# Nanobody design against an Acinetobacter DUF2541 family protein

Target, a DUF2541 family protein from Acinetobacter: MWGKLFLLSFITIMINTSVQAVEVNSMRINGSIISIGDSESSLLKKAGKTSIRHSVHINRNNQSCSAREYNYRIDLQEYRVYICYSKVFQIDRINL

Starting nanobody (VHH), numbered sequentially along the chain: QVQLQESGGGLVQPGGSLRLSCAASGLTSSDVDMSWYRQAPGKERELVATTWAFDGSTQYADSVKGRFTISRDNAKNTVSLQMNSLKPEDTAVYYCNLLLQRGRYAYPYWGQGTQVTVSS

A model of the two together, with the target as the first chain:
Amino acid sequence: MWGKLFLLSFITIMINTSVQAVEVNSMRINGSIISIGDSESSLLKKAGKTSIRHSVHINRNNQSCSAREYNYRIDLQEYRVYICYSKVFQIDRINL
Amino acid sequence: QVQLQESGGGLVQPGGSLRLSCAASGLTSSDVDMSWYRQAPGKERELVATTWAFDGSTQYADSVKGRFTISRDNAKNTVSLQMNSLKPEDTAVYYCNLLLQRGRYAYPYWGQGTQVTVSS
């Protein structure tokens, strides 16, 4: 496959070995739903403790905040929940 | 380019232990999350454990908490799973997963799997 596919190596790169994060409005976890606008305390109660990354989040209106990014693995997906001002401002999904 | 090589599977008696290892080659960044998944016959592939690159924190499936330990060696880009107190219900093919971060893109990689069989 690979030797004959050096041209297909360029095509293989085009077959998208990468996955772009998709913005979603909610995340189902532990029988509960986390939605945009939920409080950080509700997220932790429903979804539990996880990895936290600190970053500057810029939403689609060019508003910025010092965000906490919570990362959850659910089935074959990773969800990234951005908390700004103690509220869920954005949820990204990555398919594995 | 990125390749995952798994090892350590086998047959073990209930109550026994195994240590799985997964080595990643071809990586140009250490910003990678590493995980173990498993799939029993007739069941969906399920998360067993994850270790995140950023803060080294871990996540475990409830069914393995207290029995399994995920660890990583960042110098060698290797993730291991120490499996203690094994039960027949742990019988599955275990898959290594690596998620490489590049901005808003991610690059998931899967190993070929290693069989773990817990049986008397």

Nothing here was measured; all structures and effects on binding are computed predictions.

## CDR3 and the target's Val19 loop

Step 1 put leucine in place of Ala106 in CDR3, and the bottom line was improved predicted binding. Like alanine, leucine made a backbone hydrogen bond with target Val19 and lay against Ile94, so its own contacts did not explain the gain. Elsewhere, binder Arg45 reached target Leu76 and binder Tyr107 reached Asn16, while contacts with target Gln20 and Ala21 were lost. Leu106 entered the baseline, the best design so far.

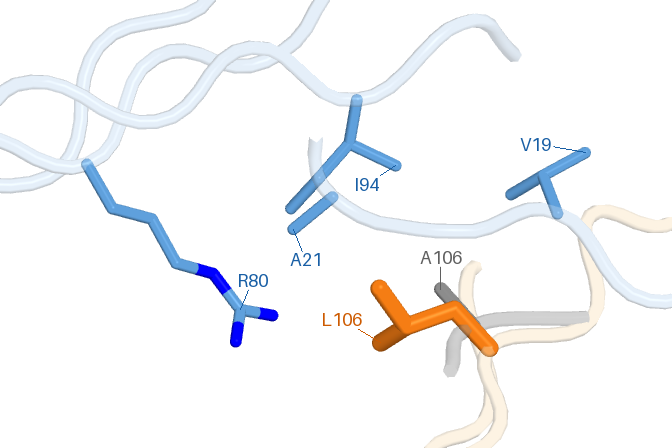
Leucine in place of Ala106 near target Val19, Ala21 and Ile94, with the old side chain gray, the new one orange and target residues blue. In every panel, a dashed line is a polar contact in that particular model; a bond that most other predictions lack is treated as absent in the text.

## Around target Arg73 and Glu78

In step 2, aspartate in place of Asn97 in CDR3 badly hurt predicted binding. Asn97 had formed a hydrogen bond with target Arg73, a strand residue, and the variant had no reliable bound structure. Aspartate might seem a natural partner for arginine, but this site may need a neutral amide.

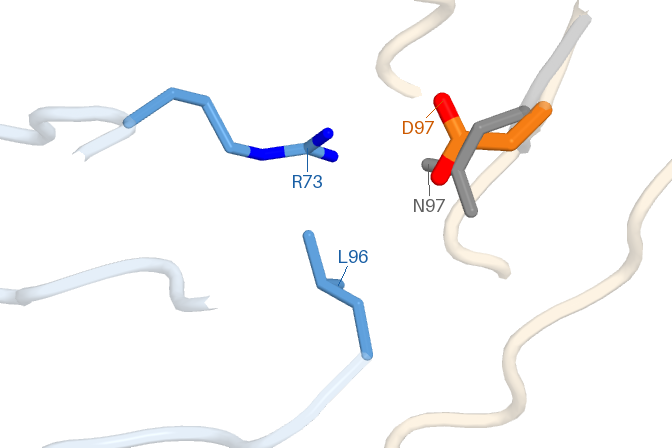
Aspartate in place of Asn97, laid onto the earlier pose, with target Arg73 and Leu96.

Step 3 combined leucine in place of Asp33 with arginine in place of Ser35, both in CDR1, and computed affinity fell far below the baseline. Asp33 had sat near the like-charged target Glu78, and Ser35 had hydrogen-bonded to Arg73. The variant could not be placed with confidence. A long, positive side chain facing Arg73 was a plausible cause, though neither substitution was tried alone.

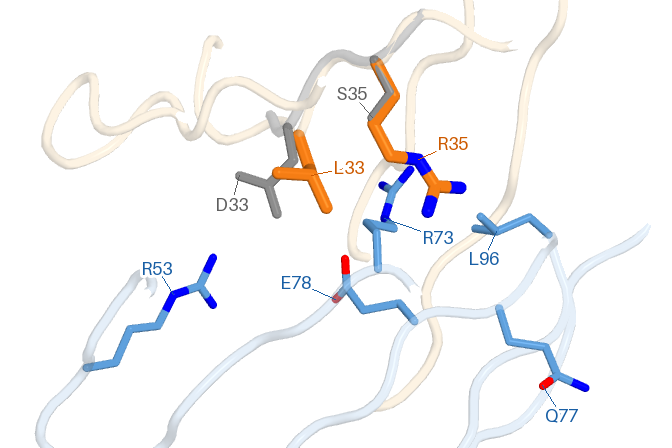
Leucine in place of Asp33 and arginine in place of Ser35, laid onto the earlier pose, with target Arg73 and Glu78.

## CDR3 against target Ile94, Leu96 and Ser18

Phenylalanine in place of Leu99 in CDR3, step 4, appeared strongly detrimental to modelled binding. Leu99 had rested on the hydrophobic side chains of target Ile94 and Leu96. No dependable complex emerged with phenylalanine, suggesting that a rigid ring did not fit there.

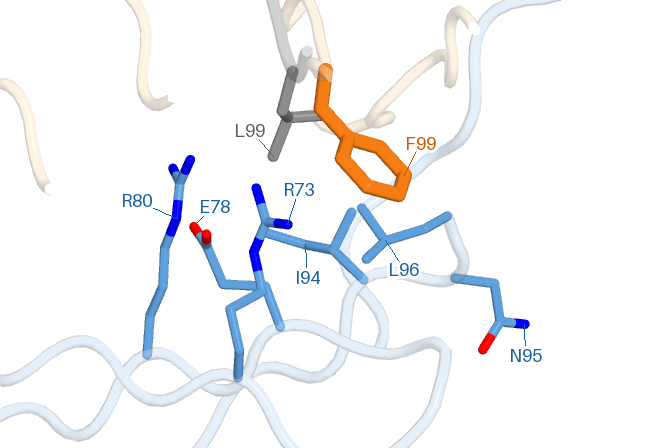
Phenylalanine in place of Leu99, laid onto the earlier pose, with target Glu78, Ile94 and Leu96.

Step 5 tried isoleucine in place of Leu99, and the predicted verdict was an impaired binder. Isoleucine kept target Leu96 but lost Ile94, and binder Trp110 came away from Leu96. New contacts from binder Trp52 to target Arg73 and Glu78 did not compensate. The two side chains are the same size, so branching closer to the backbone probably spoiled the fit.

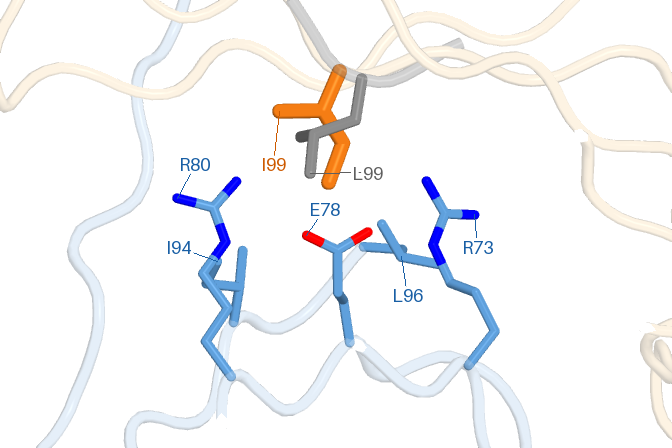
Isoleucine in place of Leu99, with target Ile94 and Leu96.

For step 6, phenylalanine in place of Tyr107 in CDR3, the predicted outcome was essentially unchanged affinity. Tyrosine had lain along target Asn16, Thr17 and Ser18. Phenylalanine kept only Ser18, while binder Trp52 gained Arg73 and Glu78. The hydroxyl seemed to matter little, and the baseline retained Tyr107.

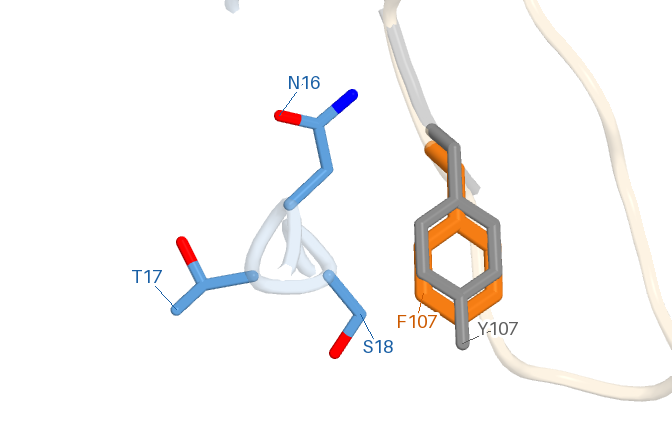
Phenylalanine in place of Tyr107, with target Asn16, Thr17 and Ser18.

Step 7 paired phenylalanine in place of Leu99 with phenylalanine in place of Tyr105, and it came down to much poorer predicted binding. These CDR3 residues had covered target Ile94 and Leu96, and Ser18, respectively, and the variant's placement was uncertain. Phe99 alone had already had that effect, so little was learned about position 105.

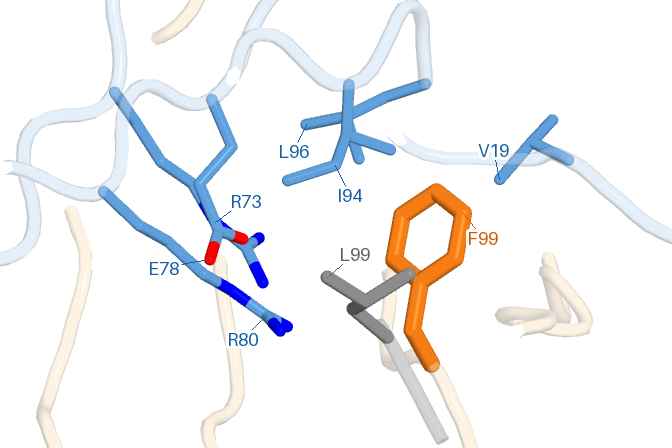
Phenylalanine in place of Leu99, with target Val19, Ile94 and Leu96.

## CDR2 and CDR3 on the target's strands

In step 8, glutamine in place of binder Thr50 and isoleucine in place of Trp52, both in CDR2, together hurt predicted binding severely. The threonine had sat against target Arg73, and the tryptophan had spread across Ser51, Asn71 and Tyr72. No convincing complex was found. Crowding at Arg73, loss of the broad ring, or both could have been responsible.

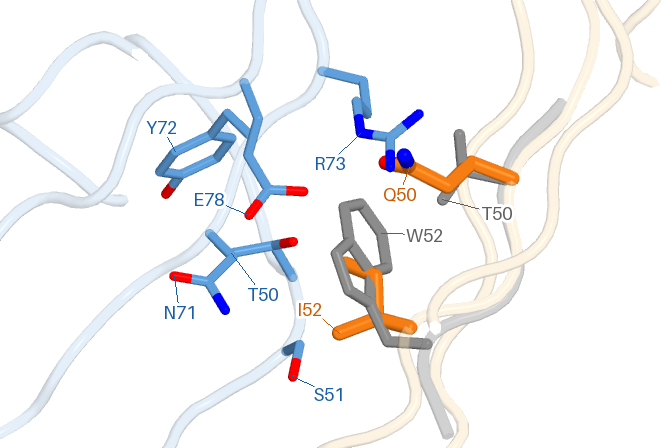
Glutamine in place of binder Thr50 and isoleucine in place of Trp52, laid onto the earlier pose, with target Ser51, Asn71, Tyr72 and Arg73.

With tyrosine in place of Leu99, step 9, computed affinity dropped far below the baseline. As with phenylalanine, leucine's packing on target Ile94 and Leu96 gave way to an unreliable model. Both rings were probably too bulky, and the isoleucine result suggested that shape mattered as well as size.

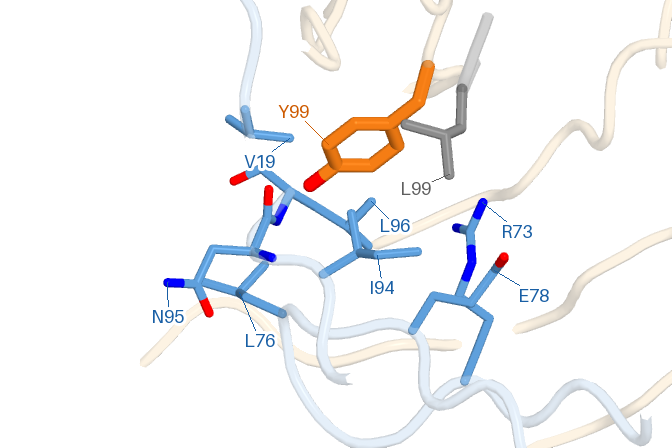
Tyrosine in place of Leu99, laid onto the earlier pose, with target Glu78, Ile94 and Leu96.

Step 10 introduced tyrosine in place of binder Thr50 and histidine in place of Ser57 in CDR2, a pair that appeared highly detrimental to modelled binding. The threonine had touched target Arg73, and the serine had hydrogen-bonded to the backbone of target Ser51. The variant had no trustworthy pose. Either ring may have been too large for a site previously held by a small side chain.

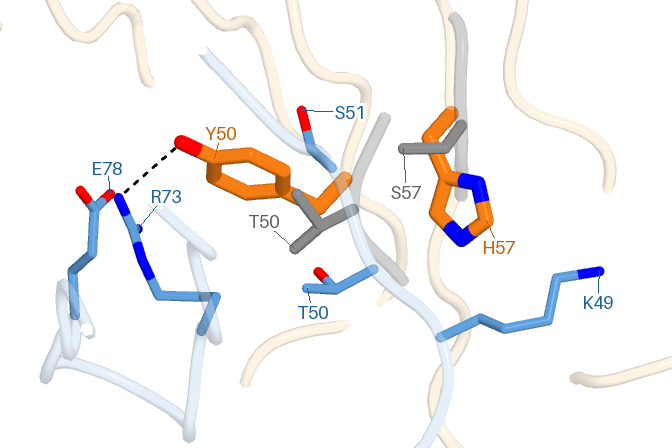
Tyrosine in place of binder Thr50 and histidine in place of Ser57, with target Ser51 and Arg73.

## Polar contacts across the three CDRs

Step 11 placed aspartate in place of Tyr105 in CDR3, and the predicted verdict was an improved binder. Tyrosine had leaned on target Ser18, which aspartate hardly reached, so the contacts did not account for the gain. A small charged residue may simply have suited this position beside a polar loop. Asp105 joined the baseline.

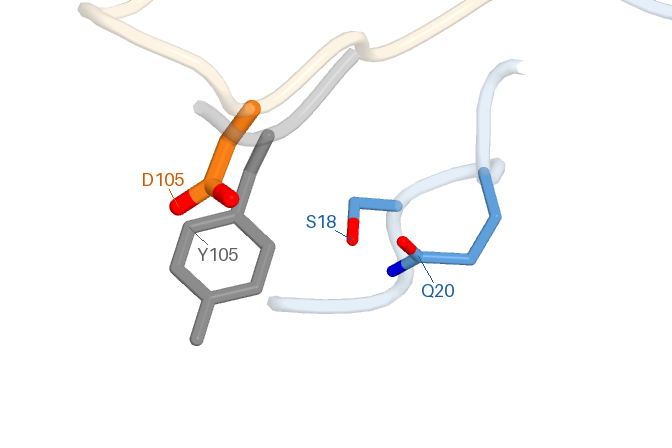
Aspartate in place of Tyr105, with target Ser18 and Gln20.

For step 12, asparagine in place of Asp33 in CDR1 and glycine in place of Ser57 in CDR2, the predicted outcome was a gain of affinity. Asn33 replaced the like-charge pairing with target Glu78 by a hydrogen bond. Gly57 gave up serine's bond to target Ser51 and only grazed that residue. Binder Asp105 also gained a hydrogen bond to target Gln20, and Leu106 settled against Val19. Relief of charge repulsion was an attractive explanation, but it was not isolated. Both substitutions were carried forward.

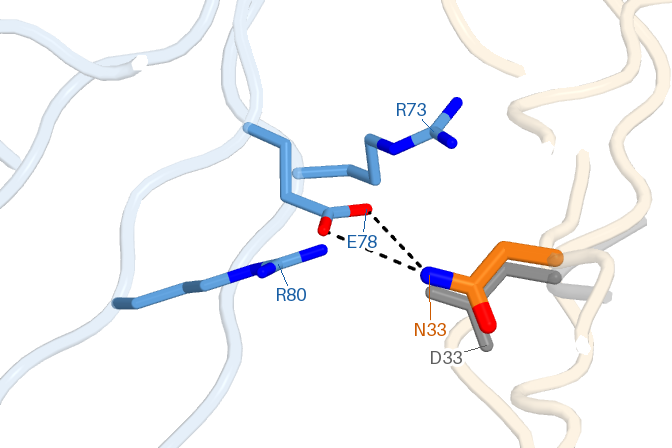
Asparagine in place of Asp33, with target Arg73, Glu78 and Arg80.

Step 13 used leucine in place of Thr58 in CDR2 and arginine in place of Pro108 in CDR3, and the bottom line was far poorer predicted binding. Position 58 was marginal to the interface with either residue. Arg108 made a backbone hydrogen bond with target Thr17 but lacked proline's packing on Val19 and Leu96.

The nanobody shifted, bringing its Leu47, Thr50 and Trp52 onto target Leu96. Binder Asn33 lost its hydrogen bond to Glu78, and Ser35 and Tyr37 lost theirs to Arg73. A long charged side chain at a hydrophobic site was the likelier trigger, though the pair was not separated.

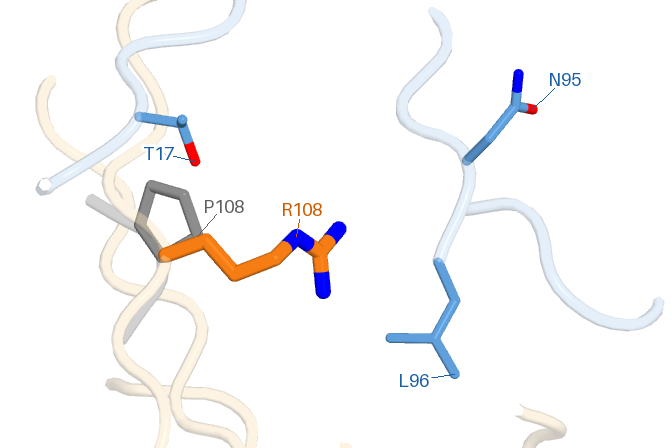
Arginine in place of Pro108, with the old binder laid onto the new pose beside target Thr17 and Leu96.

In step 14, leucine in place of Gly57 in CDR2 and arginine in place of Gln101 in CDR3 greatly hurt predicted binding. Leu57 gained contact with target Thr50. Gln101 had hydrogen-bonded to target Arg80, whereas Arg101 formed a salt bridge with Glu69 but lay close to the positive Arg53 and Arg80. The binder also lost some packing on target Tyr72, Arg73 and Leu76. Repulsion may have outweighed the salt bridge, although Leu57 could have contributed.

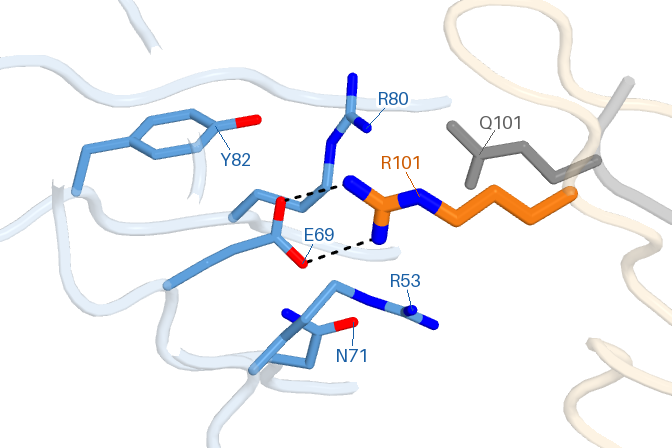
Arginine in place of Gln101, with target Arg53, Glu69 and Arg80.

## The Val19 loop and the Ser51 strand

With serine in place of Leu106 in CDR3, step 15, computed affinity roughly matched the baseline. Serine preserved the backbone hydrogen bond to target Val19 but shed leucine's packing on Val19, Ala21 and Ile94. Meanwhile, binder Trp52 and Gln59 reached target Thr50, and Leu99 reached Glu78. Hydrophobic bulk therefore seemed dispensable at 106, leaving the gain in step 1 without a simple explanation. The baseline kept leucine.

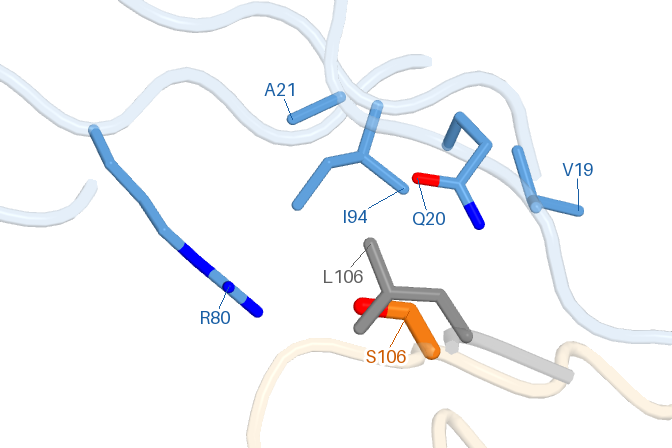
Serine in place of Leu106, with target Val19, Ala21 and Ile94.

Step 16 joined tyrosine in place of Trp52 in CDR2 with alanine in place of Pro108 in CDR3, and the pair appeared beneficial to modelled binding. Tyr52 stayed on target Ser51 and Asn71, left Tyr72 and added a hydrogen bond to the backbone of Arg73. Ala108 retained the packing on target Val19 and Leu96 and formed a backbone hydrogen bond with Thr17, plausibly because it has the backbone NH that proline lacks.

Binder Gln59, Leu99 and Tyr109 gained contact with target Thr50, Glu78 and Thr17, respectively, while Asp105 lost its bond to Gln20. Either substitution could have driven the gain, and both entered the baseline.

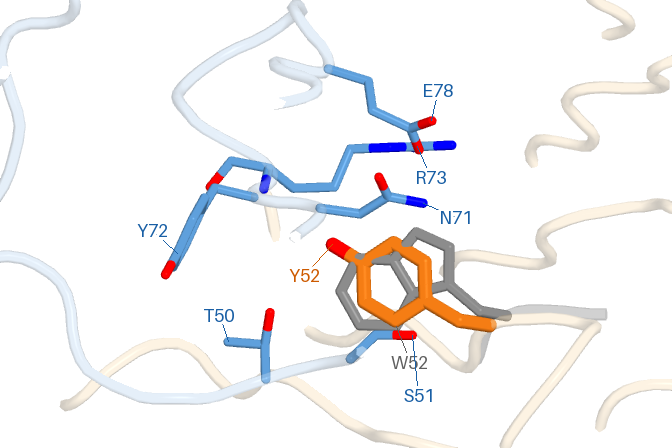
Tyrosine in place of Trp52, with target Ser51, Asn71 and Arg73.

Step 17 tested alanine in place of Tyr52, and the predicted verdict was an impaired binder. Alanine only brushed target Ser51 and had neither the packing on Asn71 nor the hydrogen bond to Arg73. Binder Gly57 gained a backbone hydrogen bond to Ser51, but Gln59 and Trp110 came off target Thr50 and Leu96. The ring, its hydroxyl or both seemed to contribute here.

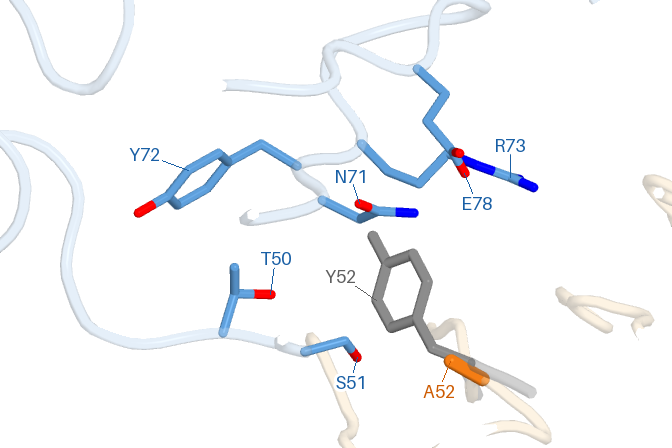
Alanine in place of Tyr52, with target Ser51, Asn71 and Arg73.

## Target Arg73 and the CDR2 edge

For step 18, serine in place of Asn97 in CDR3, the predicted outcome was a large loss of affinity. The hydrogen bond to target Arg73 disappeared, and serine found no lasting partner. The nanobody moved, and its Gln59 and Trp110 left target Thr50 and Leu96. Taken with the aspartate result, this suggested that the position needed both the reach and the neutral amide of asparagine.

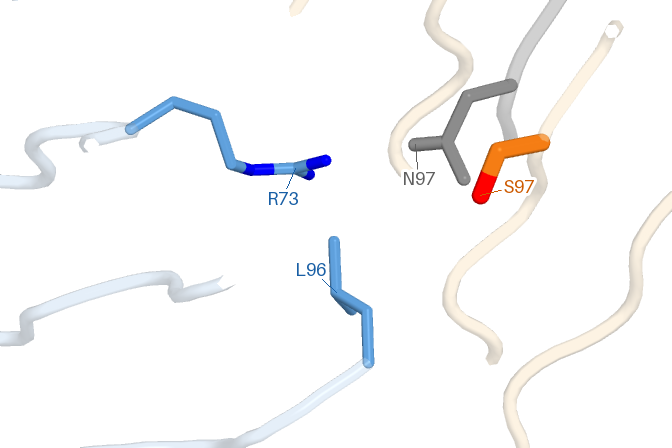
Serine in place of Asn97, with target Arg73 and Leu96.

Step 19 combined serine in place of Asp55 with arginine in place of Gly57 in CDR2, and it came down to much poorer predicted binding. Asp55 had lain against target Ser51, hydrogen-bonding to it and to the backbone of Ile52, while Gly57 had just skimmed target Thr50. The variant could not be positioned reliably. Loss of the aspartate's bonds, added bulk at 57, or both could explain this.

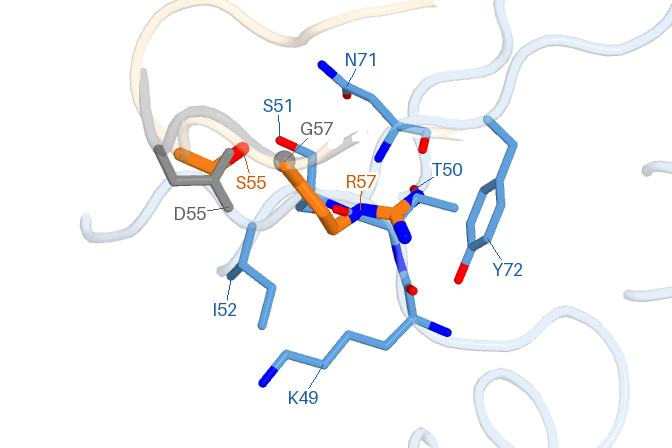
Serine in place of Asp55 and arginine in place of Gly57, laid onto the earlier pose, with target Thr50, Ser51 and Ile52.

## The interface as a whole

The best design was the baseline set in step 16. It differed from the start at Asn33, Tyr52, Gly57, Asp105, Leu106 and Ala108, had a confidently modelled interface and was predicted to bind far better.

Final sequence: QVQLQESGGGLVQPGGSLRLSCAASGLTSSDVNMSWYRQAPGKERELVATTYAFDGGTQYADSVKGRFTISRDNAKNTVSLQMNSLKPEDTAVYYCNLLLQRGRDLYAYWGQGTQVTVSS

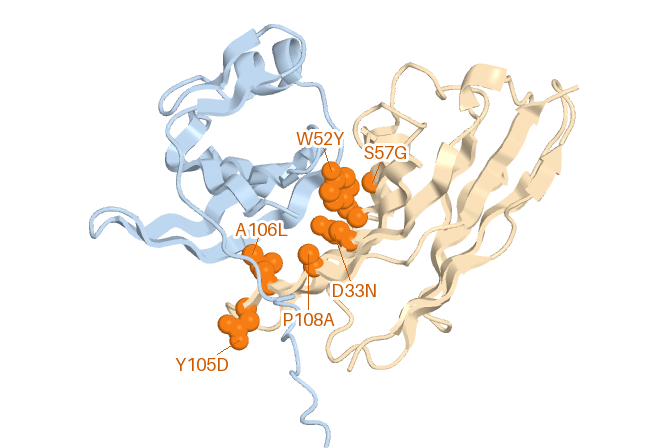
The final complex, with the target pale blue, the binder pale orange and the side chains that differ from the start as orange spheres.

The predictions favored neutral polar partners around target Arg73, which took hydrogen bonds from binder Ser35, Tyr37 and Asn97 and packed against binder Leu47 and Thr50. Asn97 tolerated neither aspartate nor serine. Nearby, the favored design offered amides to target Glu78 and Arg80 through Asn33 and Gln101, and a negative charge to Arg53 through Asp31.

On target Ile94 and Leu96, the predictions favored leucine at binder position 99 over isoleucine and, by a wide margin, over aromatic rings. Framework residues Tyr37, Arg45 and Trp110 covered target Leu76. Along the Ser51 strand, the favored CDR2 had aromatic residues at 52 and 54, with Asp55 supplying hydrogen bonds.

At the target's Thr17 to Val19 loop, the best model paired backbone with backbone through binder residues 106 and 108, with a small nonpolar side chain at 108. Positions 106 and 107 allowed some variation, and aspartate was preferred to tyrosine at 105. The predictions argued against larger side chains at binder positions 50 and 57 and against arginine at 35, 101 and 108, although each of those warnings came from paired substitutions.